# Shaping a nanobody against FlgN

A phenylalanine on one helix of the target offers its ring to a binder, with aliphatic side chains nearby and polar ones a turn further along. The target is the flagellar biosynthesis protein FlgN from Thermodesulfobacteriota, and the binder is a 122-residue nanobody that meets it mainly through CDR3.

Target sequence: MVRKELIELKETLEKEKKALMKGAIEEILKWASYKARLANSLKDKNDFTKEEQEMLEEIFRINEKNKMIIQAGLNFVEEAYSFLTNIFCQQETYGKVPQQPPRVISKSA

Starting nanobody: QVQLQESGGGLVQPGGSLRLSCAASGFTIRTSDMSWVRQAPGEGREWVSAIRANDGETYYADSVKGRFTIARDNVKNTLYLLMDSLKSDDTAVYYCARELTFMPGGISVYIWGQGTQVTVSS

Predicted starting complex, target first:
Amino acid sequence: MVRKELIELKETLEKEKKALMKGAIEEILKWASYKARLANSLKDKNDFTKEEQEMLEEIFRINEKNKMIIQAGLNFVEEAYSFLTNIFCQQETYGKVPQQPPRVISKSA
Amino acid sequence: QVQLQESGGGLVQPGGSLRLSCAASGFTIRTSDMSWVRQAPGEGREWVSAIRANDGETYYADSVKGRFTIARDNVKNTLYLLMDSLKSDDTAVYYCARELTFMPGGISVYIWGQGTQVTVSS
């Protein structure tokens, strides 16, 4: 039995991947926003079951594939993510690993 | 099965040293964002240190810089936290965690180990 938010997150990542593959900017923004909302609802959970941890592993794999598509230098995706990041920047209340989206996607290297 | 197993905690005097280990199974540490997080009694969880997937860049909270070292052994698939110059403020349960960061917003969801107790006491 897995909580609804994990099922929805997996589905959202699959839809984000499809939108990324076809460059559908409005769909990318839609699914990225929903992904962020779902991730935010899960961020403080420390009680995932073994079945839920297996689903998180599937989610990790899809997320890594989506990151690779973004890292391939899709400029419109970089702009969409930057816009959304400004909306969510106040969510950085922990001392976590710094994100380097501009460096990963960036022209500066 | 994805699993994180911490070990190496214990009772130590101020100024002492410990090495924590986190054995991982079901996934590869080298290609994962990994973190150490601690929780003192009656407090929230405090991020301590992290090592980034692939290139292995390391990060530390200001409270532990210069005293703690995060390292990984990709052959043994094991994460380490080397703790020197321990202080009573370092007393906590230390958790190994696999971090999945979602963009936009940099929102992290974690898979946690069970934790290992570190007690620094005179």

That phenylalanine is target F60; numbering runs sequentially along each chain and follows no antibody scheme. Every structure and binding verdict here comes from computation, with nothing measured. Each mutant carries changes to the template, meaning the best nanobody so far.

## 1. R52S, L100F and V109I

Problem: In CDR2, R52 grazes target P98 and Q100. In CDR3, L100 rests on target F60, and V109 on target L42, F48 and L56. Do R52S, L100F and V109I leave FlgN more firmly bound in the prediction?

Solution: No, about as firmly, so the template stays. S52 has no lasting contact, F100 adds target L56 and E57, and I109 keeps valine's partners. The pose shifts, and the extra packing brings no evident net gain.

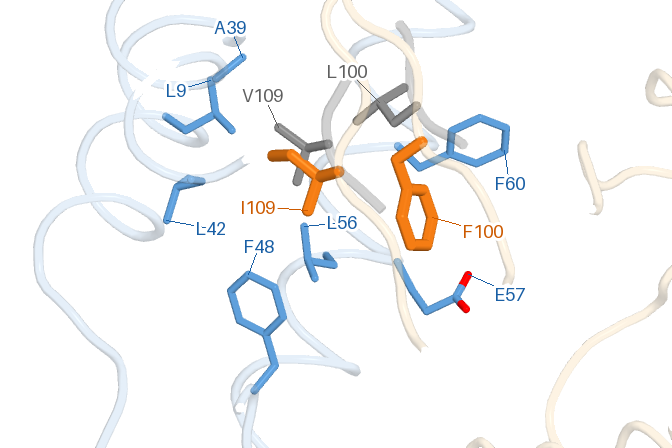
V109I and L100F near target L42, F48, L56 and F60, with old side chains gray, new ones orange and target residues blue. Dashes in these pictures mark polar contacts in a single prediction; the description keeps to bonds found in a majority of the models.

## 2. M103T and V109I

Problem: M103 in CDR3 lies against target Y81 and hydrogen-bonds through its backbone to target K35, while V109 meets target L42, F48 and L56. Does predicted binding improve with M103T and V109I?

Solution: Yes, it improves, and this becomes the template. T103 keeps the backbone bond but leaves target Y81. In a shifted pose, I109 adds target A39 and binder F102 reaches target F60. Better hydrophobic packing may help, though neither change is isolated.

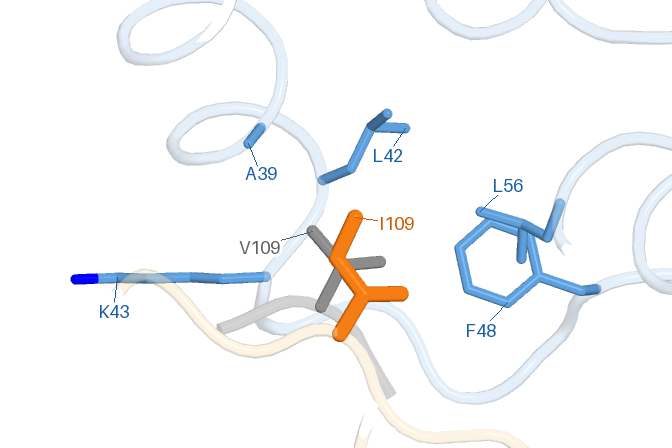
V109I among target A39, L42, F48 and L56.

## 3. L100P and I107Y

Problem: L100 now touches target L56 and F60, and I107, also in CDR3, lies along target A36, A39, N40 and K43. Is the mutant with L100P and I107Y a stronger predicted binder?

Solution: No, it is far weaker and is dropped. No reliable pose emerges. Proline could distort the loop, or tyrosine could crowd the target helix.

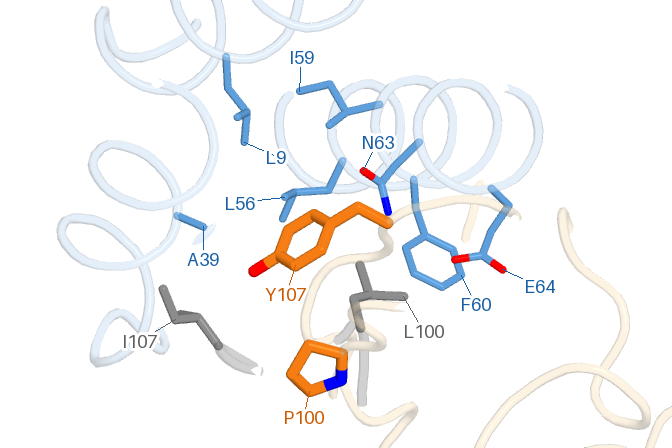
I107Y and L100P laid onto the template's pose, near target A39, L56 and F60.

## 4. R98N and I109L

Problem: R98 in CDR3 forms a salt bridge with target E57, and I109 nestles against target A39, L42, F48 and L56. Is modelled binding preserved, improved or reduced after R98N and I109L?

Solution: Greatly reduced, so the template stands. The complex is too uncertain to read. Asparagine lacks the charge for a salt bridge and leucine branches differently from isoleucine; either could matter.

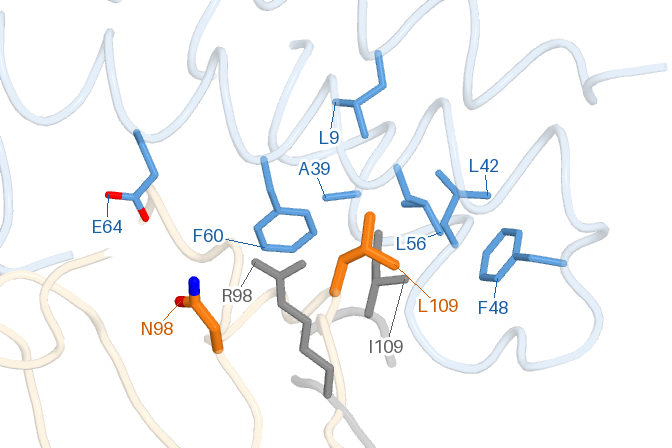
I109L and R98N with target L42, F48, L56 and F60.

## 5. N54G, L100N and T103E

Problem: N54 in CDR2 has no regular partner, L100 touches target L56 and F60, and the T103 backbone bonds to target K35. N54G, L100N and T103E: keep or toss, on predicted binding?

Solution: Keep; it improves greatly, and all three enter the template. N100 stays against target F60 and hydrogen-bonds to target N63 and E64. E103 retains the backbone bond and touches target Y81, while G54 remains unengaged. As the pose shifts, binder R98 meets target F60, and the binder T101 backbone bonds to target N63 and K67. An amide plausibly suits this polar border better than leucine, but this mutant alone cannot assign the credit.

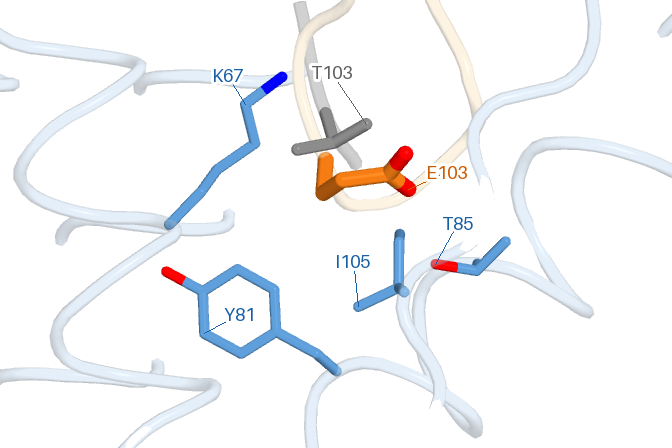
T103E with target K67, Y81, T85 and I105.

## 6. E99T, P104Y and I109F

Problem: Within CDR3, E99 brushes target F60; P104 sits among target A32, A36, Y81, L84, T85 and F88; and I109 meets target A39, L42, F48 and F60. Which word fits predicted binding after E99T, P104Y and I109F: stronger or weaker?

Solution: Weaker, by a wide margin, and the mutant is discarded. It has no dependable pose. The new rings may be too bulky for spaces that held proline and isoleucine.

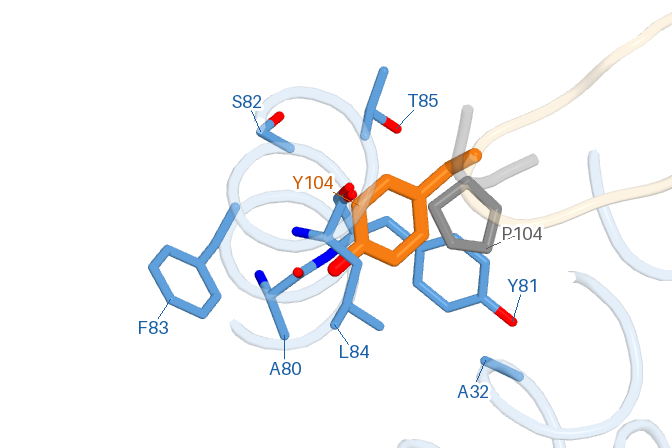
P104Y laid onto the template's pose, beside target A32, Y81, L84 and T85.

## 7. R30G, N100L and E103M

Problem: R30 in CDR1 makes no stable contact. N100 engages target F60, N63 and E64, and E103 meets target K35 and Y81. Is FlgN expected to be held more firmly after R30G, N100L and E103M?

Solution: No, far less firmly, so the template remains. M103 keeps glutamate's contacts and G30 has none. L100 lies on target L56 and F60 without asparagine's hydrogen bonds, and binder T101 loses its bond to target K67. Those polar losses are the likeliest cause.

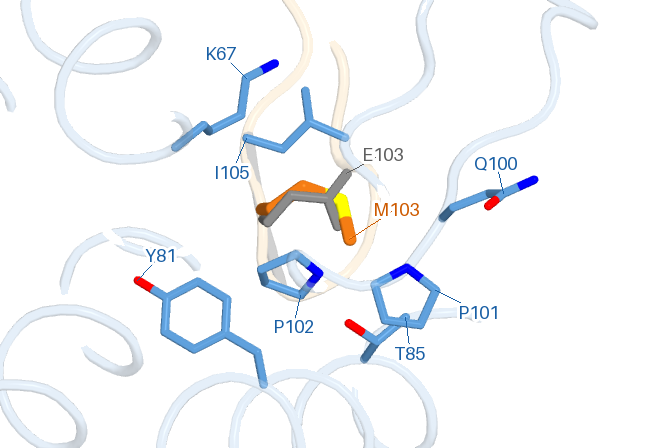
E103M near target K67, Y81 and T85.

## 8. E103L and S108L

Problem: E103 contacts target K35 and Y81, while S108 in CDR3 skims target K43. Compared with the template, do E103L and S108L improve computed binding?

Solution: No, it declines sharply, and neither is kept. Greasy side chains may suit these positions poorly, but there is no trustworthy pose to show why.

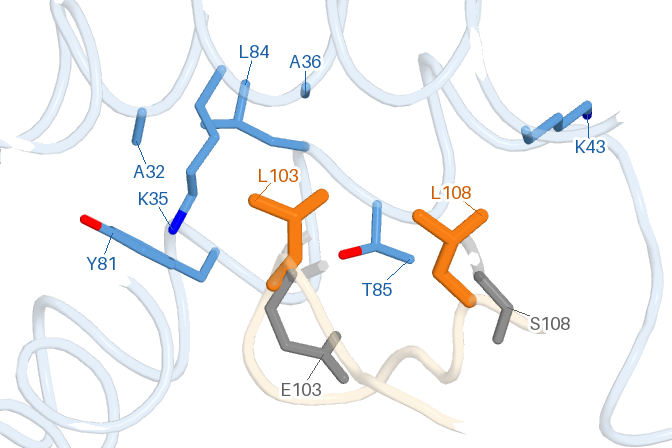
E103L and S108L with target K35, K43 and Y81.

## 9. I111T

Problem: I111, at the end of CDR3, leans on target Q53, L56 and F60. Is the I111T mutant predicted to be a stronger binder?

Solution: No, a weaker one, so isoleucine stays. T111 touches the same residues, while binder E103 loses target Y81. The smaller, more polar threonine probably covers this largely hydrophobic patch less well.

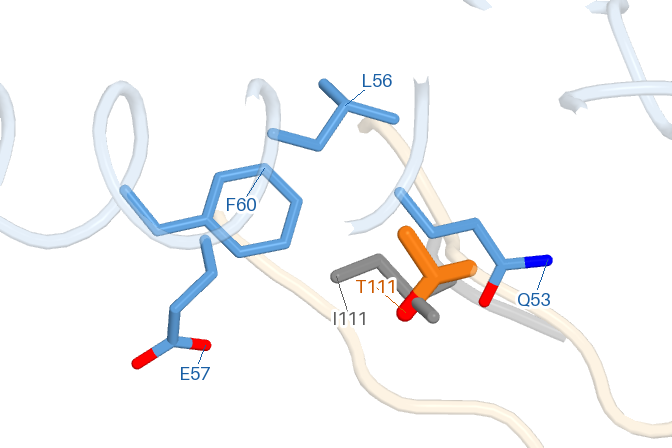
I111T against target Q53, L56, E57 and F60.

## 10. N100L and S108T

Problem: N100 touches target F60 and bonds to target N63 and E64; S108 just reaches target K43. Do N100L and S108T preserve, improve or reduce predicted binding?

Solution: They reduce it heavily, and the template holds. T108 grazes target K43 and Q100. L100 swaps the hydrogen bonds for contact with target L56, and binder T101 again loses target K67, so suspicion falls on leucine.

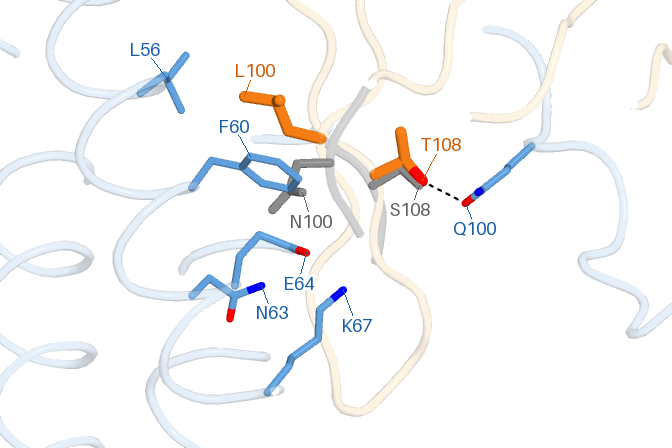
N100L and S108T with target F60, N63, E64 and Q100.

## 11. T31D and N100L

Problem: T31 in CDR1 has no consistent partner, whereas N100 engages target F60, N63 and E64. T31D with N100L: keep or toss, going by modelled binding?

Solution: Toss; it worsens greatly. D31 is equally unengaged, and L100 sits on target L56 and F60. Binder R98 loses target F60, and binder T101 loses target K67. The recurring pattern suggests that asparagine also helps position its neighbours.

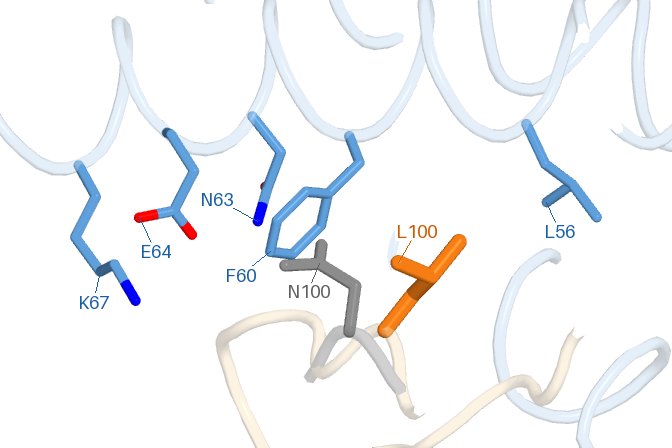
N100L beside target L56, F60, N63, E64 and K67.

## 12. F102I and Y110L

Problem: In CDR3, F102 nests among target L9, K35, A39, I59, F60 and N63, while Y110 brushes target F48 and L56. With F102I and Y110L, is predicted binding stronger or weaker?

Solution: Much weaker, and both are dropped. The pose shifts, I102 loses target L9, I59 and F60, and L110 only skims target F48. Isoleucine probably cannot fill the ring's pocket, although Y110L may contribute.

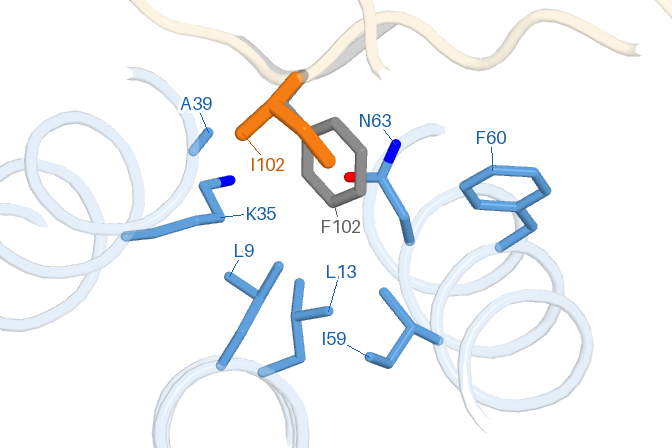
F102I among target L9, K35, A39, I59 and F60.

## 13. E99M and N100L

Problem: E99 lightly touches target F60, and N100 meets target F60, N63 and E64. Do E99M and N100L give a firmer computed hold than the template's?

Solution: No, a far looser one, and the template stays. The mutant cannot be placed reliably. The result fits the earlier N100L mutants, leaving methionine's role unknown.

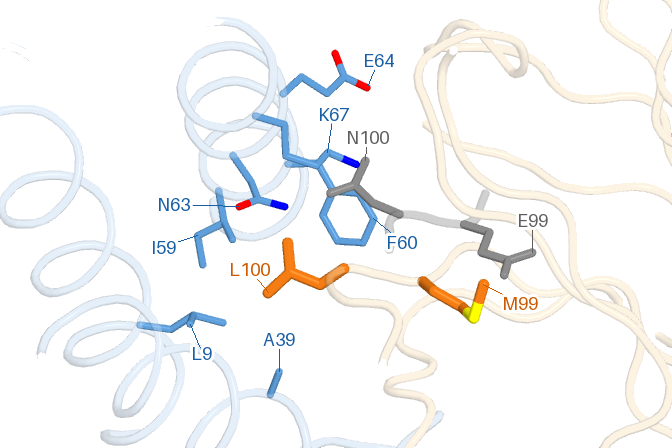
N100L and E99M with target F60, N63, E64 and K67.

## 14. I111W

Problem: I111 covers target Q53, L56 and F60. Does the I111W version show improved binding in the prediction?

Solution: No, binding declines steeply, so isoleucine is retained. W111 loses target F60, the pose moves, and binder framework residue V2 parts from target E54. Taken with I111T, this suggests a preference for a medium-sized hydrophobic side chain.

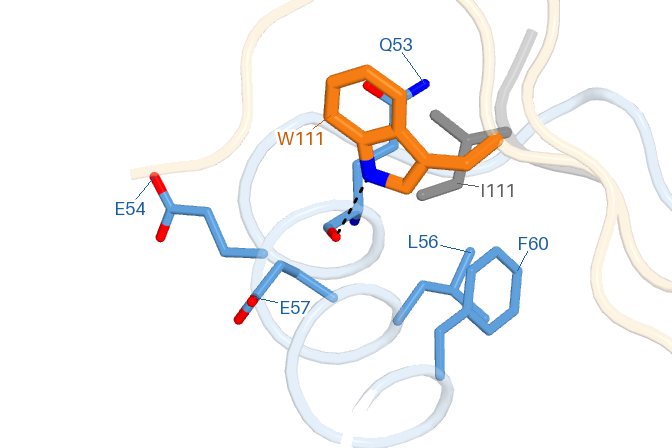
I111W near target Q53, E54, L56 and F60.

## 15. G26S, Y59T and P104N

Problem: G26 in CDR1 grazes target E57, Y59 in CDR2 rests on target P101, and P104 contacts target A32, A36, Y81, L84, T85 and F88. Do G26S, Y59T and P104N make a stronger predicted binder?

Solution: No, a weaker one, which is set aside. In the shifted pose, S26 still grazes target E57, but T59 and N104 have no lasting contacts. The lost packing seems to outweigh a new hydrogen bond from binder Q3 to target E57.

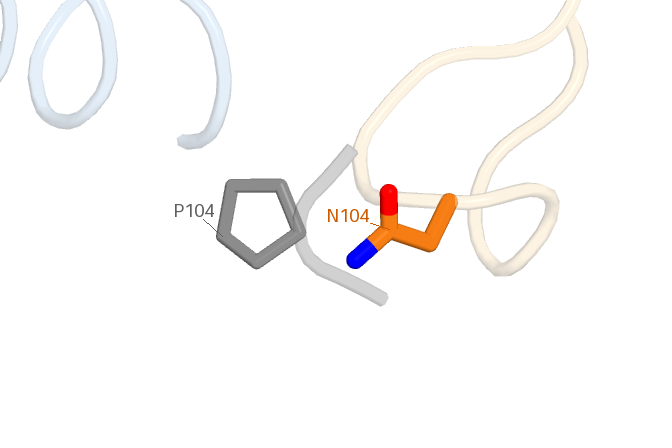
P104N, with the old binder laid onto the new pose and no target residue close enough to draw.

## 16. S108T

Problem: S108 makes only glancing contact with target K43. Is expected binding preserved, improved or reduced following S108T?

Solution: Improved, and this becomes the template. T108 still only skims target K43, while binder F27 gains contact with target E57. The local contacts do not explain the gain; threonine's branching may steady the loop. Mutant 10 differs from this one only by N100L, which ties its decline to that change.

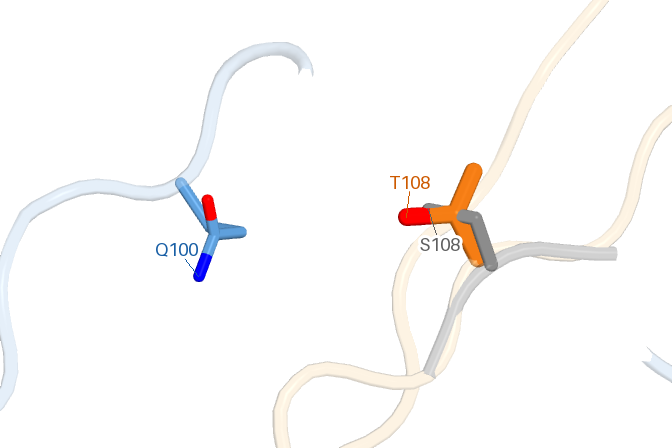
S108T with target Q100.

## 17. E103V and T108W

Problem: The E103 backbone bonds to target K35, and T108 brushes target K43. E103V and T108W: keep or toss, as far as predicted binding goes?

Solution: Toss; it becomes far worse. V103 touches target A36 and T85 but lacks the backbone bond, and W108 still only brushes target K43. The pose shifts and binder P104 leaves target A32 and A36. Despite new contacts elsewhere, the loop tip may be less well seated.

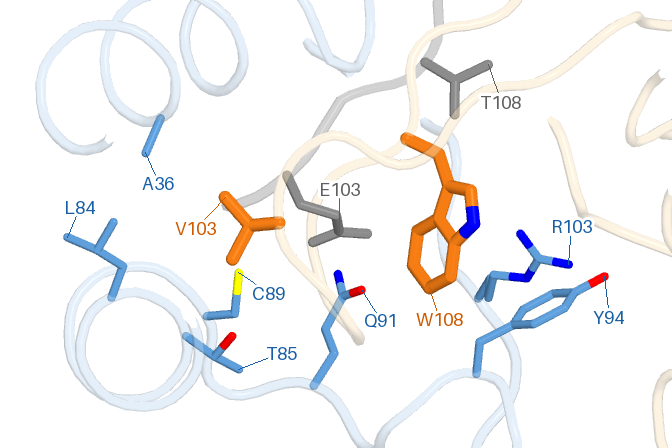
E103V and T108W with target A36, L84 and T85.

## 18. S32A, D55S and N100L

Problem: S32 in CDR1 and D55 in CDR2 lack regular partners, while N100 engages target F60, N63 and E64. Stronger or weaker: which describes modelled binding with S32A, D55S and N100L?

Solution: Far weaker, so the template is unchanged. A32 and S55 stay unengaged. In a shifted pose, L100 lies on target L56 and F60, and binder T101 loses its bond to target N63. The missing asparagine hydrogen bonds are again the likely reason.

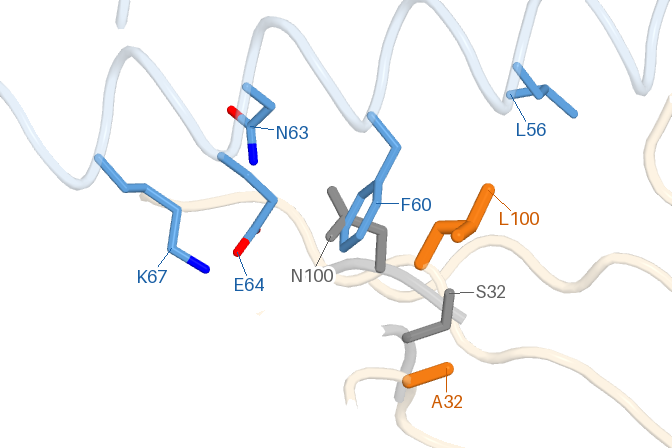
N100L and S32A with target L56, F60, N63 and E64.

## What FlgN wants from a binder

The best design is mutant 16, predicted to bind far better than the start. It carries N54G, L100N, M103E, S108T and V109I.

Final nanobody: QVQLQESGGGLVQPGGSLRLSCAASGFTIRTSDMSWVRQAPGEGREWVSAIRAGDGETYYADSVKGRFTIARDNVKNTLYLLMDSLKSDDTAVYYCARENTFEPGGITIYIWGQGTQVTVSS

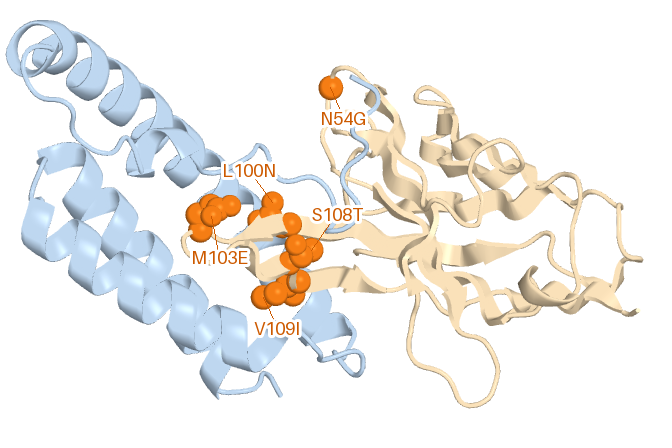
The final complex, with the target pale blue, the binder pale orange and side chains that differ from the start as orange spheres.

The predictions favor a CDR3 that surrounds target F60 and satisfies the polar residues beside it. The clearest preference is for asparagine at binder position 100, hydrogen-bonding to target N63 and E64 while the neighbouring T101 backbone bonds to target N63 and K67. Single changes also support isoleucine at binder position 111 over threonine or tryptophan, and threonine at 108 over serine.

Evidence elsewhere comes from combined changes and is less certain. On the binder, it favors an aromatic F102 reaching target L9 and I59, aliphatic I107 and I109 around target A39, a compact P104, and a positive R98 opposite target E57. Binder position 103 bonds to target K35 through its backbone as methionine, threonine or glutamate, so no particular side chain is shown to be essential there.

The predictions disfavor trading the hydrogen bonds at position 100 for leucine's packing. They also argue against extra bulk in the later part of the loop: every mutant placing a large aromatic ring at binder position 104, 107, 108, 109 or 111 is computed to bind far more weakly.